Design review of a minibinder against an alphaproteobacterial carbonic anhydrase

The binder covered a patch of an alphaproteobacterial carbonic anhydrase where a loop bearing cysteines and a proline lies beside a partly hydrophobic helix face, with charged residues at the rim. All structures and binding outcomes here were computed, and none was measured.

Target sequence: MKQLKLQCDVLILSCIDYRFPHLICDYLDARGLIGNYDIFTLPGASLGACCPEYPHWNETFEEVVTLAMGLHSIKKIIILNHEECGAFQKLRGVPKKKSDEIMMHKNQVAITQAWLEKKFPQLDYEFLYINLSGDVVAL

Starting binder, 79 residues: DEEEEKKRAKKIMEILLKILNKLFEKIAEEEDEEDETEEGEEETKKNRKNILKIYRMLFEAAVNDDTEKIKAILKELLQ

The predicted pose of the binder on its target:
């Protein structure tokens, strides 16, 4: 009887937005990550992870990362922000155009990346942006 | 008491976030615009960096429950 390995390489953080789980699943499948990621969601993904309005979401995210490292030996966090995010609009404002929207997400990623590098310098990070067509770009 | 102090700090944080969001809105309008000189672009990048630094300071203060720091950030921003 072979012993099961409780191991995966990646923790995914994405938004709660109902329109995206299928698109994200398809993207992760295309990357060959099926069966190799933990999943966590917060409103706004990178925003919910590190926003002053809800510091308890940050505390929870830190605990989730710590557990995923201990239980599954994750090596990387992939954060998927998405277009037309209700959390960004509510907490940071409605952008006038798509380039403004992407800049809002890039601004938040800078904050979240600094925190991750300080708290979990041993992990790799990837910051992505998925649109409603399922196209993914790096932030 | 402590509960009232936390409510006051939360109100100050809401004010700070509204101010910072407005500042980003203004920067976005400036980036749309006619001032495409190297000096204008460099000033806009510096302003964005400064606002991001204030966001990070506010986030760290909130996580550490540092109500005095939240108040100090507001005082500094209003100078």
């Amino acid at each position: 009887m072979k012993q099961l390995k409780l191991q995966c390489d990646v923790l995914i953080l994405s938004c709660i937005d109902y329109r995206f789980p299928h698109l994200i699943c398809d993207y992760l499948d295309a990357r060959g990550l099926i069966g190799n990621y933990d999943i966590f969601t917060l409103p706004g993904a990178s925003l919910g992870a590190c926003c002053p309005e809800y510091p308890h979401w940050n505390e929870t995210f830190e605990e989730v990362v710590t557990l995923a490292m201990g239980l599954h030996s994750i090596k990387k966090i992939i954060i998927l922000n998405h277009e037309e995010c209700g959390a960004f609009q509510k907490l940071r404002g409605v952008p006038k155009k798509k380039s403004d929207e992407i800049m809002m997400h890039k601004n938040q990623v800078a904050i979240t990346q600094a925190w991750l590098e300080k708290k979990f310098p041993q992990l790799d990070y990837e910051f992505l942006y998925i649109n409603l067509s399922g196209d993914v770009v790096a932030l | 008491d402590e509960e009232e102090e936390k409510k006051r700090a939360k109100k100050i944080m809401e004010i700070l976030l509204k101010i910072l969001n407005k500042l980003f809105e203004k920067i976005a309008e400036e980036e749309d615009e006619e001032d495409e000189t190297e000096e204008g672009e460099e000033e806009t990048k510096k302003n964005r960096k400064n606002i991001l630094k204030i966001y990070r300071m506010l986030f760290e203060a909130a996580v550490n429950d540092d109500t005095e720091k939240i108040k100090a950030i507001l005082k500094e921003l209003l100078q």

The binder met this surface with its first two helices. Swaps at positions 13 to 32 fell in the first, and those at 46 to 63 in the second.

The first variant swapped F to Y at position 24, L to R at 52 and F to A at 59. F24 and L52 had touched target N107, L52 also reached target I111, and F59 lay against target C50, C51, P52, N58 and W115. Computed binding fell sharply. The binder could not be placed reliably, plausibly because alanine left a hydrophobic site unfilled.

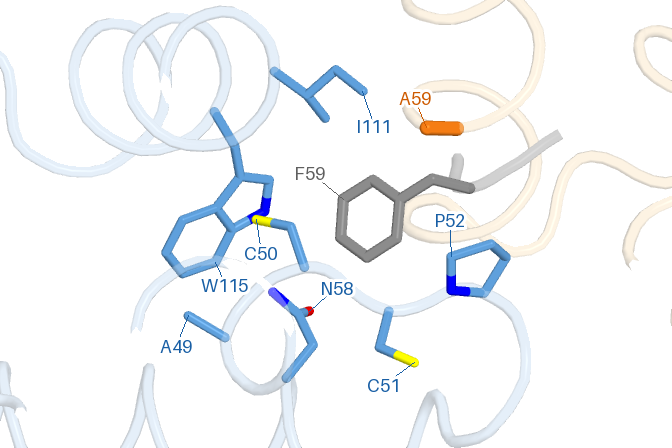
F to A at position 59 near target C50, P52 and W115, with the old side chain gray, the new one orange and target residues blue. Each close-up shows one of several predicted models, with close polar atoms joined by dashes; a bond that most other predictions lack is treated as absent in the text.

Next came A to E at position 28, E to Q at 29, L to F at 52 and R to I at 56. A28 had grazed target D100, E29 formed a salt bridge with target K96, and L52 and R56 touched target I111. The predicted loss was large. E28 reached target M103 and F52 met target N107 and A110, but the bridge vanished and packing on target I111 thinned, which probably cost more.

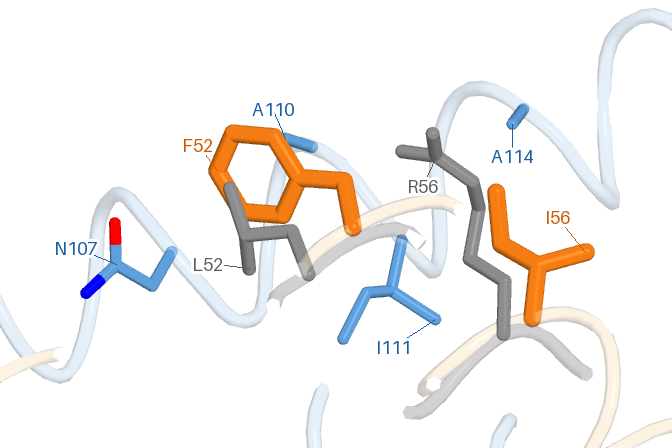
L to F at position 52 and R to I at 56, with target N107, A110 and I111.

Another variant combined Y to W at position 55, E to Y at 60, A to V at 62 and V to N at 63. On the target, Y55 had contacted R92 and I111, E60 brushed K118, A62 met P52, and V63 met P55 and N58. It was predicted to bind far worse. No dependable pose emerged, perhaps because larger side chains crowded the loop.

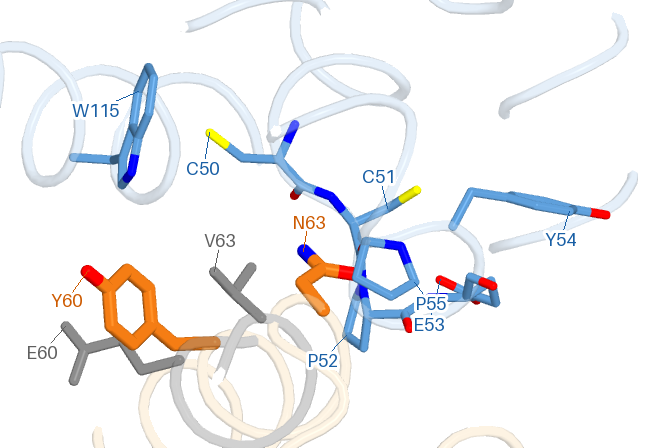
V to N at position 63 and E to Y at 60, overlaid on the earlier pose near target P55 and W115.

The swaps N to R at position 21, D to M at 32, Y to D at 55 and F to L at 59 followed. N21 had hydrogen-bonded to the backbone of target L91, D32 paired with target K97, and the two rings covered target I111 and the loop. Computed binding dropped steeply. Placement was uncertain, possibly because polar anchors and aromatic packing were removed together.

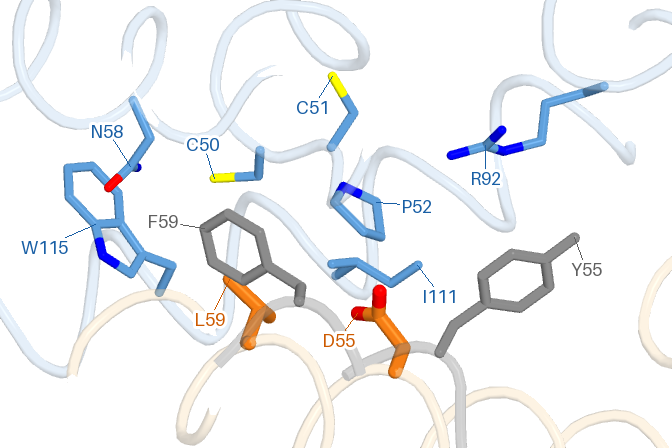
F to L at position 59 and Y to D at 55, overlaid on the earlier pose near target P52, R92 and I111.

The next set was L to M at position 17, D to L at 32, L to F at 52 and V to I at 63. The old residues' target partners included E53, K97, I111 and P55, respectively. This variant was predicted to bind more weakly. M17 added target P52 and F52 added target A110, but the salt bridges to target K96 and K97 both disappeared, a likely source of the loss.

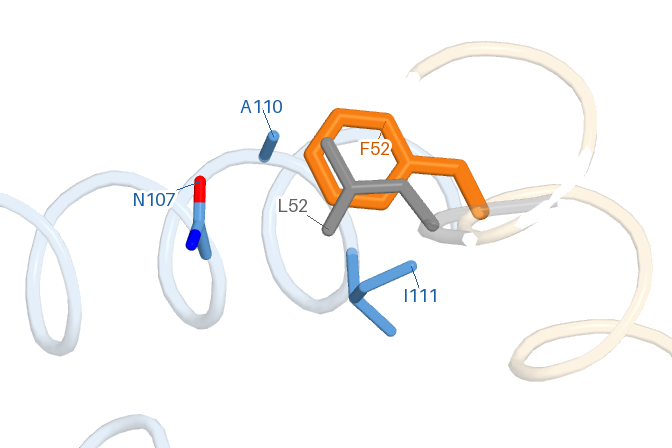
L to F at position 52, with target N107, A110 and I111.

Then came D to E at position 32, R to M at 48, F to I at 59 and E to G at 60. R48 had touched target M103 and hydrogen-bonded to target N107, while F59 covered the loop. A large predicted loss resulted, with no trustworthy pose. Isoleucine may have replaced the ring poorly, and glycine tends to destabilize helices.

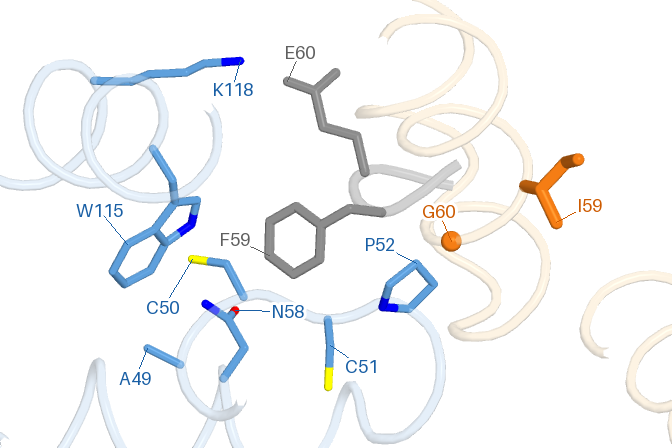
F to I at position 59 and E to G at 60, overlaid on the earlier pose near target W115 and K118.

F to P at position 24, Y to F at 55 and F to L at 59 altered the rings facing target N107, I111 and P52, respectively. Computed binding went far down, and the docking was unresolved. Proline probably disturbed the first helix, while leucine offered less surface than phenylalanine.

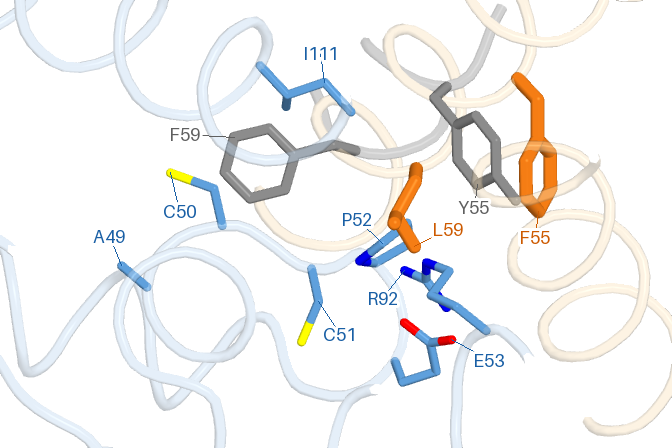
F to L at position 59 and Y to F at 55, overlaid on the earlier pose near target P52 and R92.

A further variant carried L to H at position 17, R to K at 48, L to Y at 52 and F to S at 59. These sites had contacted target E53, M103, I111 and the loop, respectively. It was predicted to bind much more weakly. No clear arrangement was found, and small, polar serine seemed a poor match for the loop.

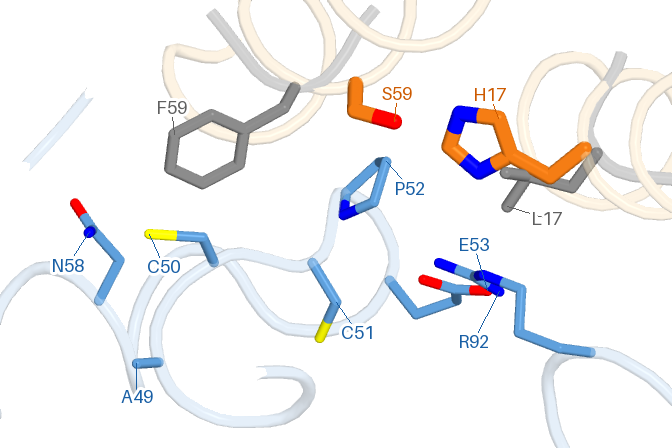
F to S at position 59 and L to H at 17, overlaid on the earlier pose near target P52 and E53.

The starting design next received A to F at position 28, K to E at 46, L to I at 52 and Y to F at 55. A28 had only skimmed target D100, K46 had no lasting partner, and L52 and Y55 shared target I111. The result was a predicted gain, and this became the current lead. F28 lay against target D100, M103 and M104, I52 met target N107 and A110, and F55 kept target R92 and I111. E46 still lacked a steady contact, while binder R56 added target A114. The new ring against two methionines was a plausible cause, though no swap was tested alone.

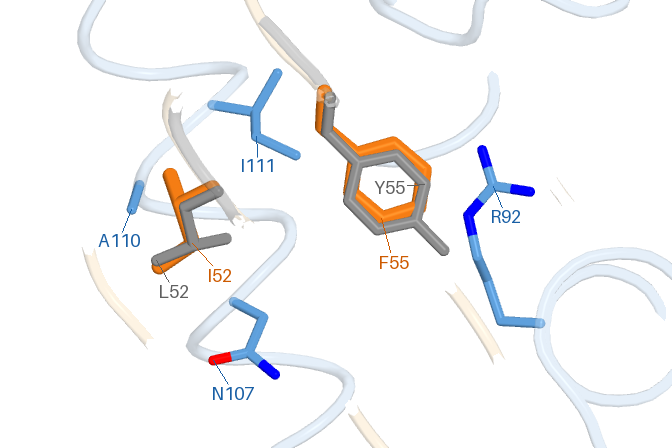
L to I at position 52 and Y to F at 55, with target R92, N107, A110 and I111.

On that lead, M to V at position 13, F to H at 59 and A to W at 62 changed residues that all touched target P52. Computed binding fell heavily. The pose was unreliable, perhaps because histidine was too polar and tryptophan too bulky there.

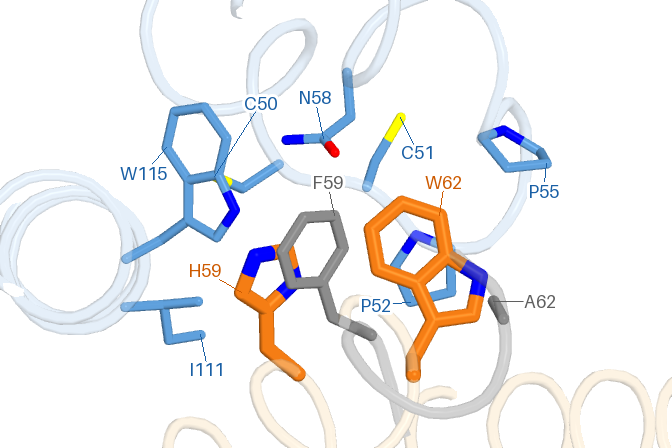
F to H at position 59 and A to W at 62, with target P52, P55 and W115.

Next were E to R at position 31, R to D at 48, R to K at 56 and L to T at 58. On the target, E31 had grazed M103, R48 held M103 and N107, R56 met I111 and A114, and L58 met P52. The variant was predicted to bind worse. R31, K56 and T58 kept those partners, but D48 lost the hydrogen bond to target N107, which may explain the decline.

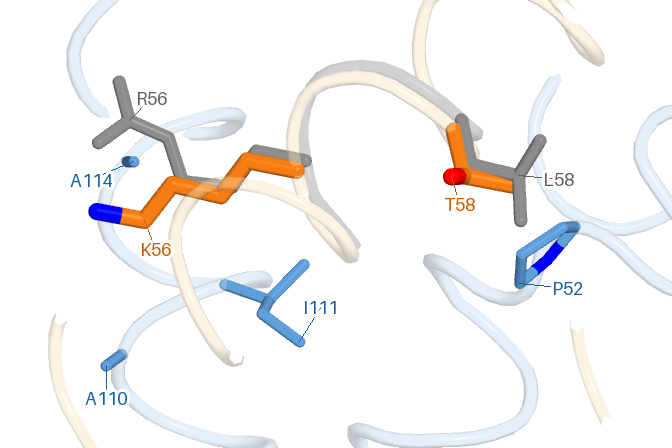
R to K at position 56 and L to T at 58, with target P52, I111 and A114.

Another variant joined N to M at position 21, E to Q at 29, L to Y at 58 and A to R at 62. The first pair had made polar links to target L91 and K96, and the second had touched target P52. The predicted loss was severe, leaving no credible placement. Forfeited polar links and crowding at the proline could both have contributed.

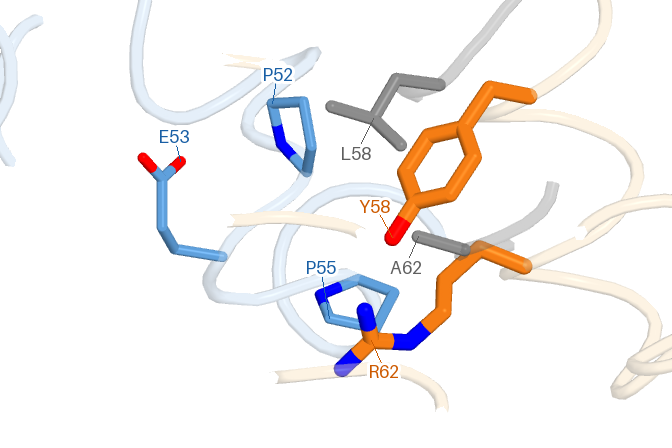
A to R at position 62 and L to Y at 58, with target P52, E53 and P55.

E to L at position 25, E to D at 31, D to E at 32 and F to R at 59 came next. E25 and E31 had lightly touched target K96 and M103, D32 bridged to target K97, and F59 covered the loop. Computed binding went down greatly, without a settled pose. Burying a charge in place of the ring was probably costly.

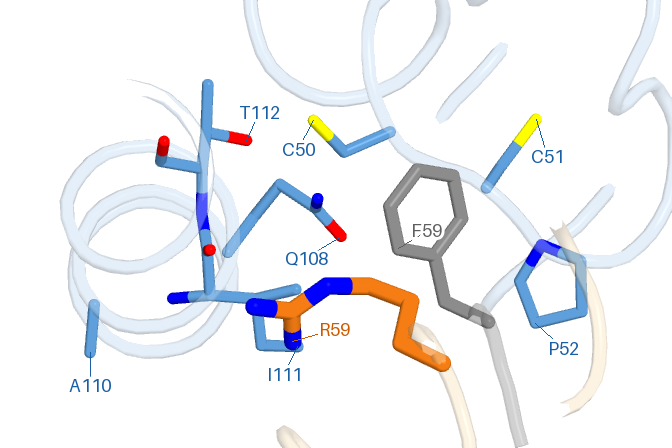
F to R at position 59, overlaid on the earlier pose near target C50, P52 and I111.

The following variant made F to W at position 24, R to Q at 48, E to I at 60 and A to K at 62. In the current lead, F24 and R48 contacted target N107, E60 formed a salt bridge with target K118, and A62 touched target P52. It was predicted to bind far worse. W24 added target R92 and M104, but Q48 and I60 had no stable partners, and binder K62 and M13 both lacked contact with target P52. Those losses apparently outweighed the added packing.

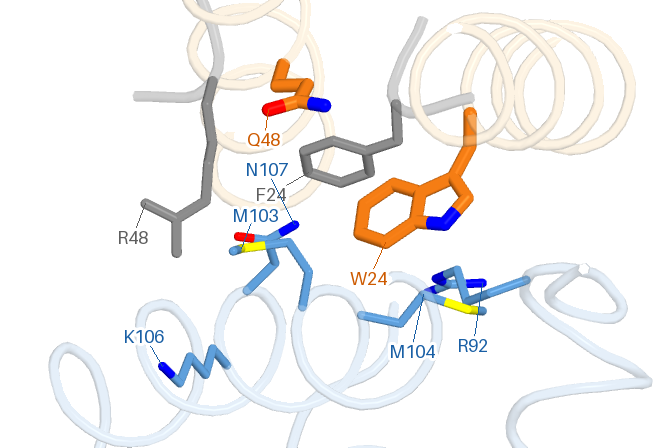
F to W at position 24 and R to Q at 48, with target R92, M103, M104 and N107.

F to L at position 24, R to K at 48, L to R at 58 and A to Y at 62 changed one pair facing target N107 and another facing target P52. A large predicted loss followed. The binding geometry remained doubtful, and charge and bulk beside the proline were possible causes.

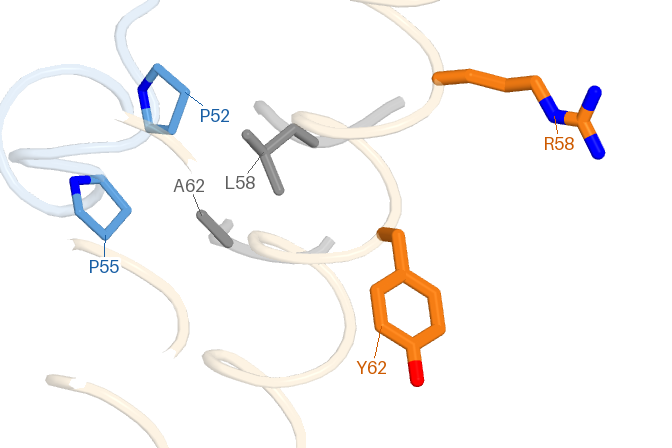
L to R at position 58 and A to Y at 62, overlaid on the earlier pose near target P52 and P55.

Then came L to V at position 17, E to Q at 25 and R to N at 48. On the target, L17 had touched P52 and E53, E25 brushed K96, and R48 held M103 and N107. This variant was predicted to bind more tightly and became the current lead. V17 kept only target E53, which binder M13 now also reached, Q25 still brushed target K96, and N48 retained the hydrogen bond to target N107. These contacts did not clearly explain the gain.

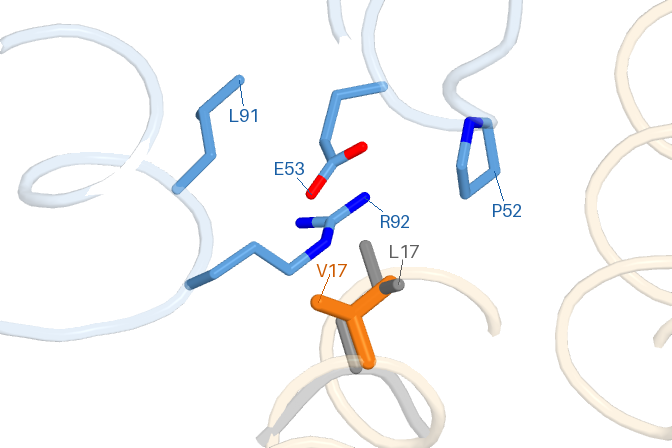
L to V at position 17, with target P52, E53, L91 and R92.

That design was the best overall, predicted to bind better than the start and with a confidently modelled interface. It carried V17, Q25, F28, E46, N48, I52 and F55.

Final binder: DEEEEKKRAKKIMEILVKILNKLFQKIFEEEDEEDETEEGEEETKENNKNIIKIFRMLFEAAVNDDTEKIKAILKELLQ

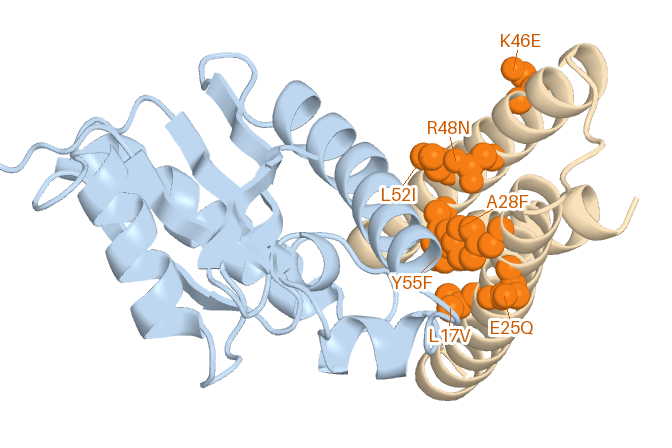
The final complex, with the target pale blue, the binder pale orange and side chains that differ from the start as orange spheres.

The predictions favored a hydrophobic cover around target P52, with binder F59 surrounded by M13, F55, L58, a small A62 and V63. Every variant that replaced F59 or enlarged A62 suffered a large predicted loss, though always alongside other swaps. Along the target helix from D100 to A114, they favored phenylalanine at binder positions 24 and 28, an aliphatic residue at 52 and a long side chain at 56. Position 48 fared best with a hydrogen bond to target N107, which arginine and asparagine supplied but aspartate and glutamine did not.

At the rim, every lead kept binder N21 against the backbone of target L91, and acidic residues at 29 and 32 opposite target K96 and K97. On this combined evidence, the changes to avoid were removing those polar links, replacing the phenyl ring at 59, adding bulk at 62, and putting an aromatic or charged residue at 52 or 58.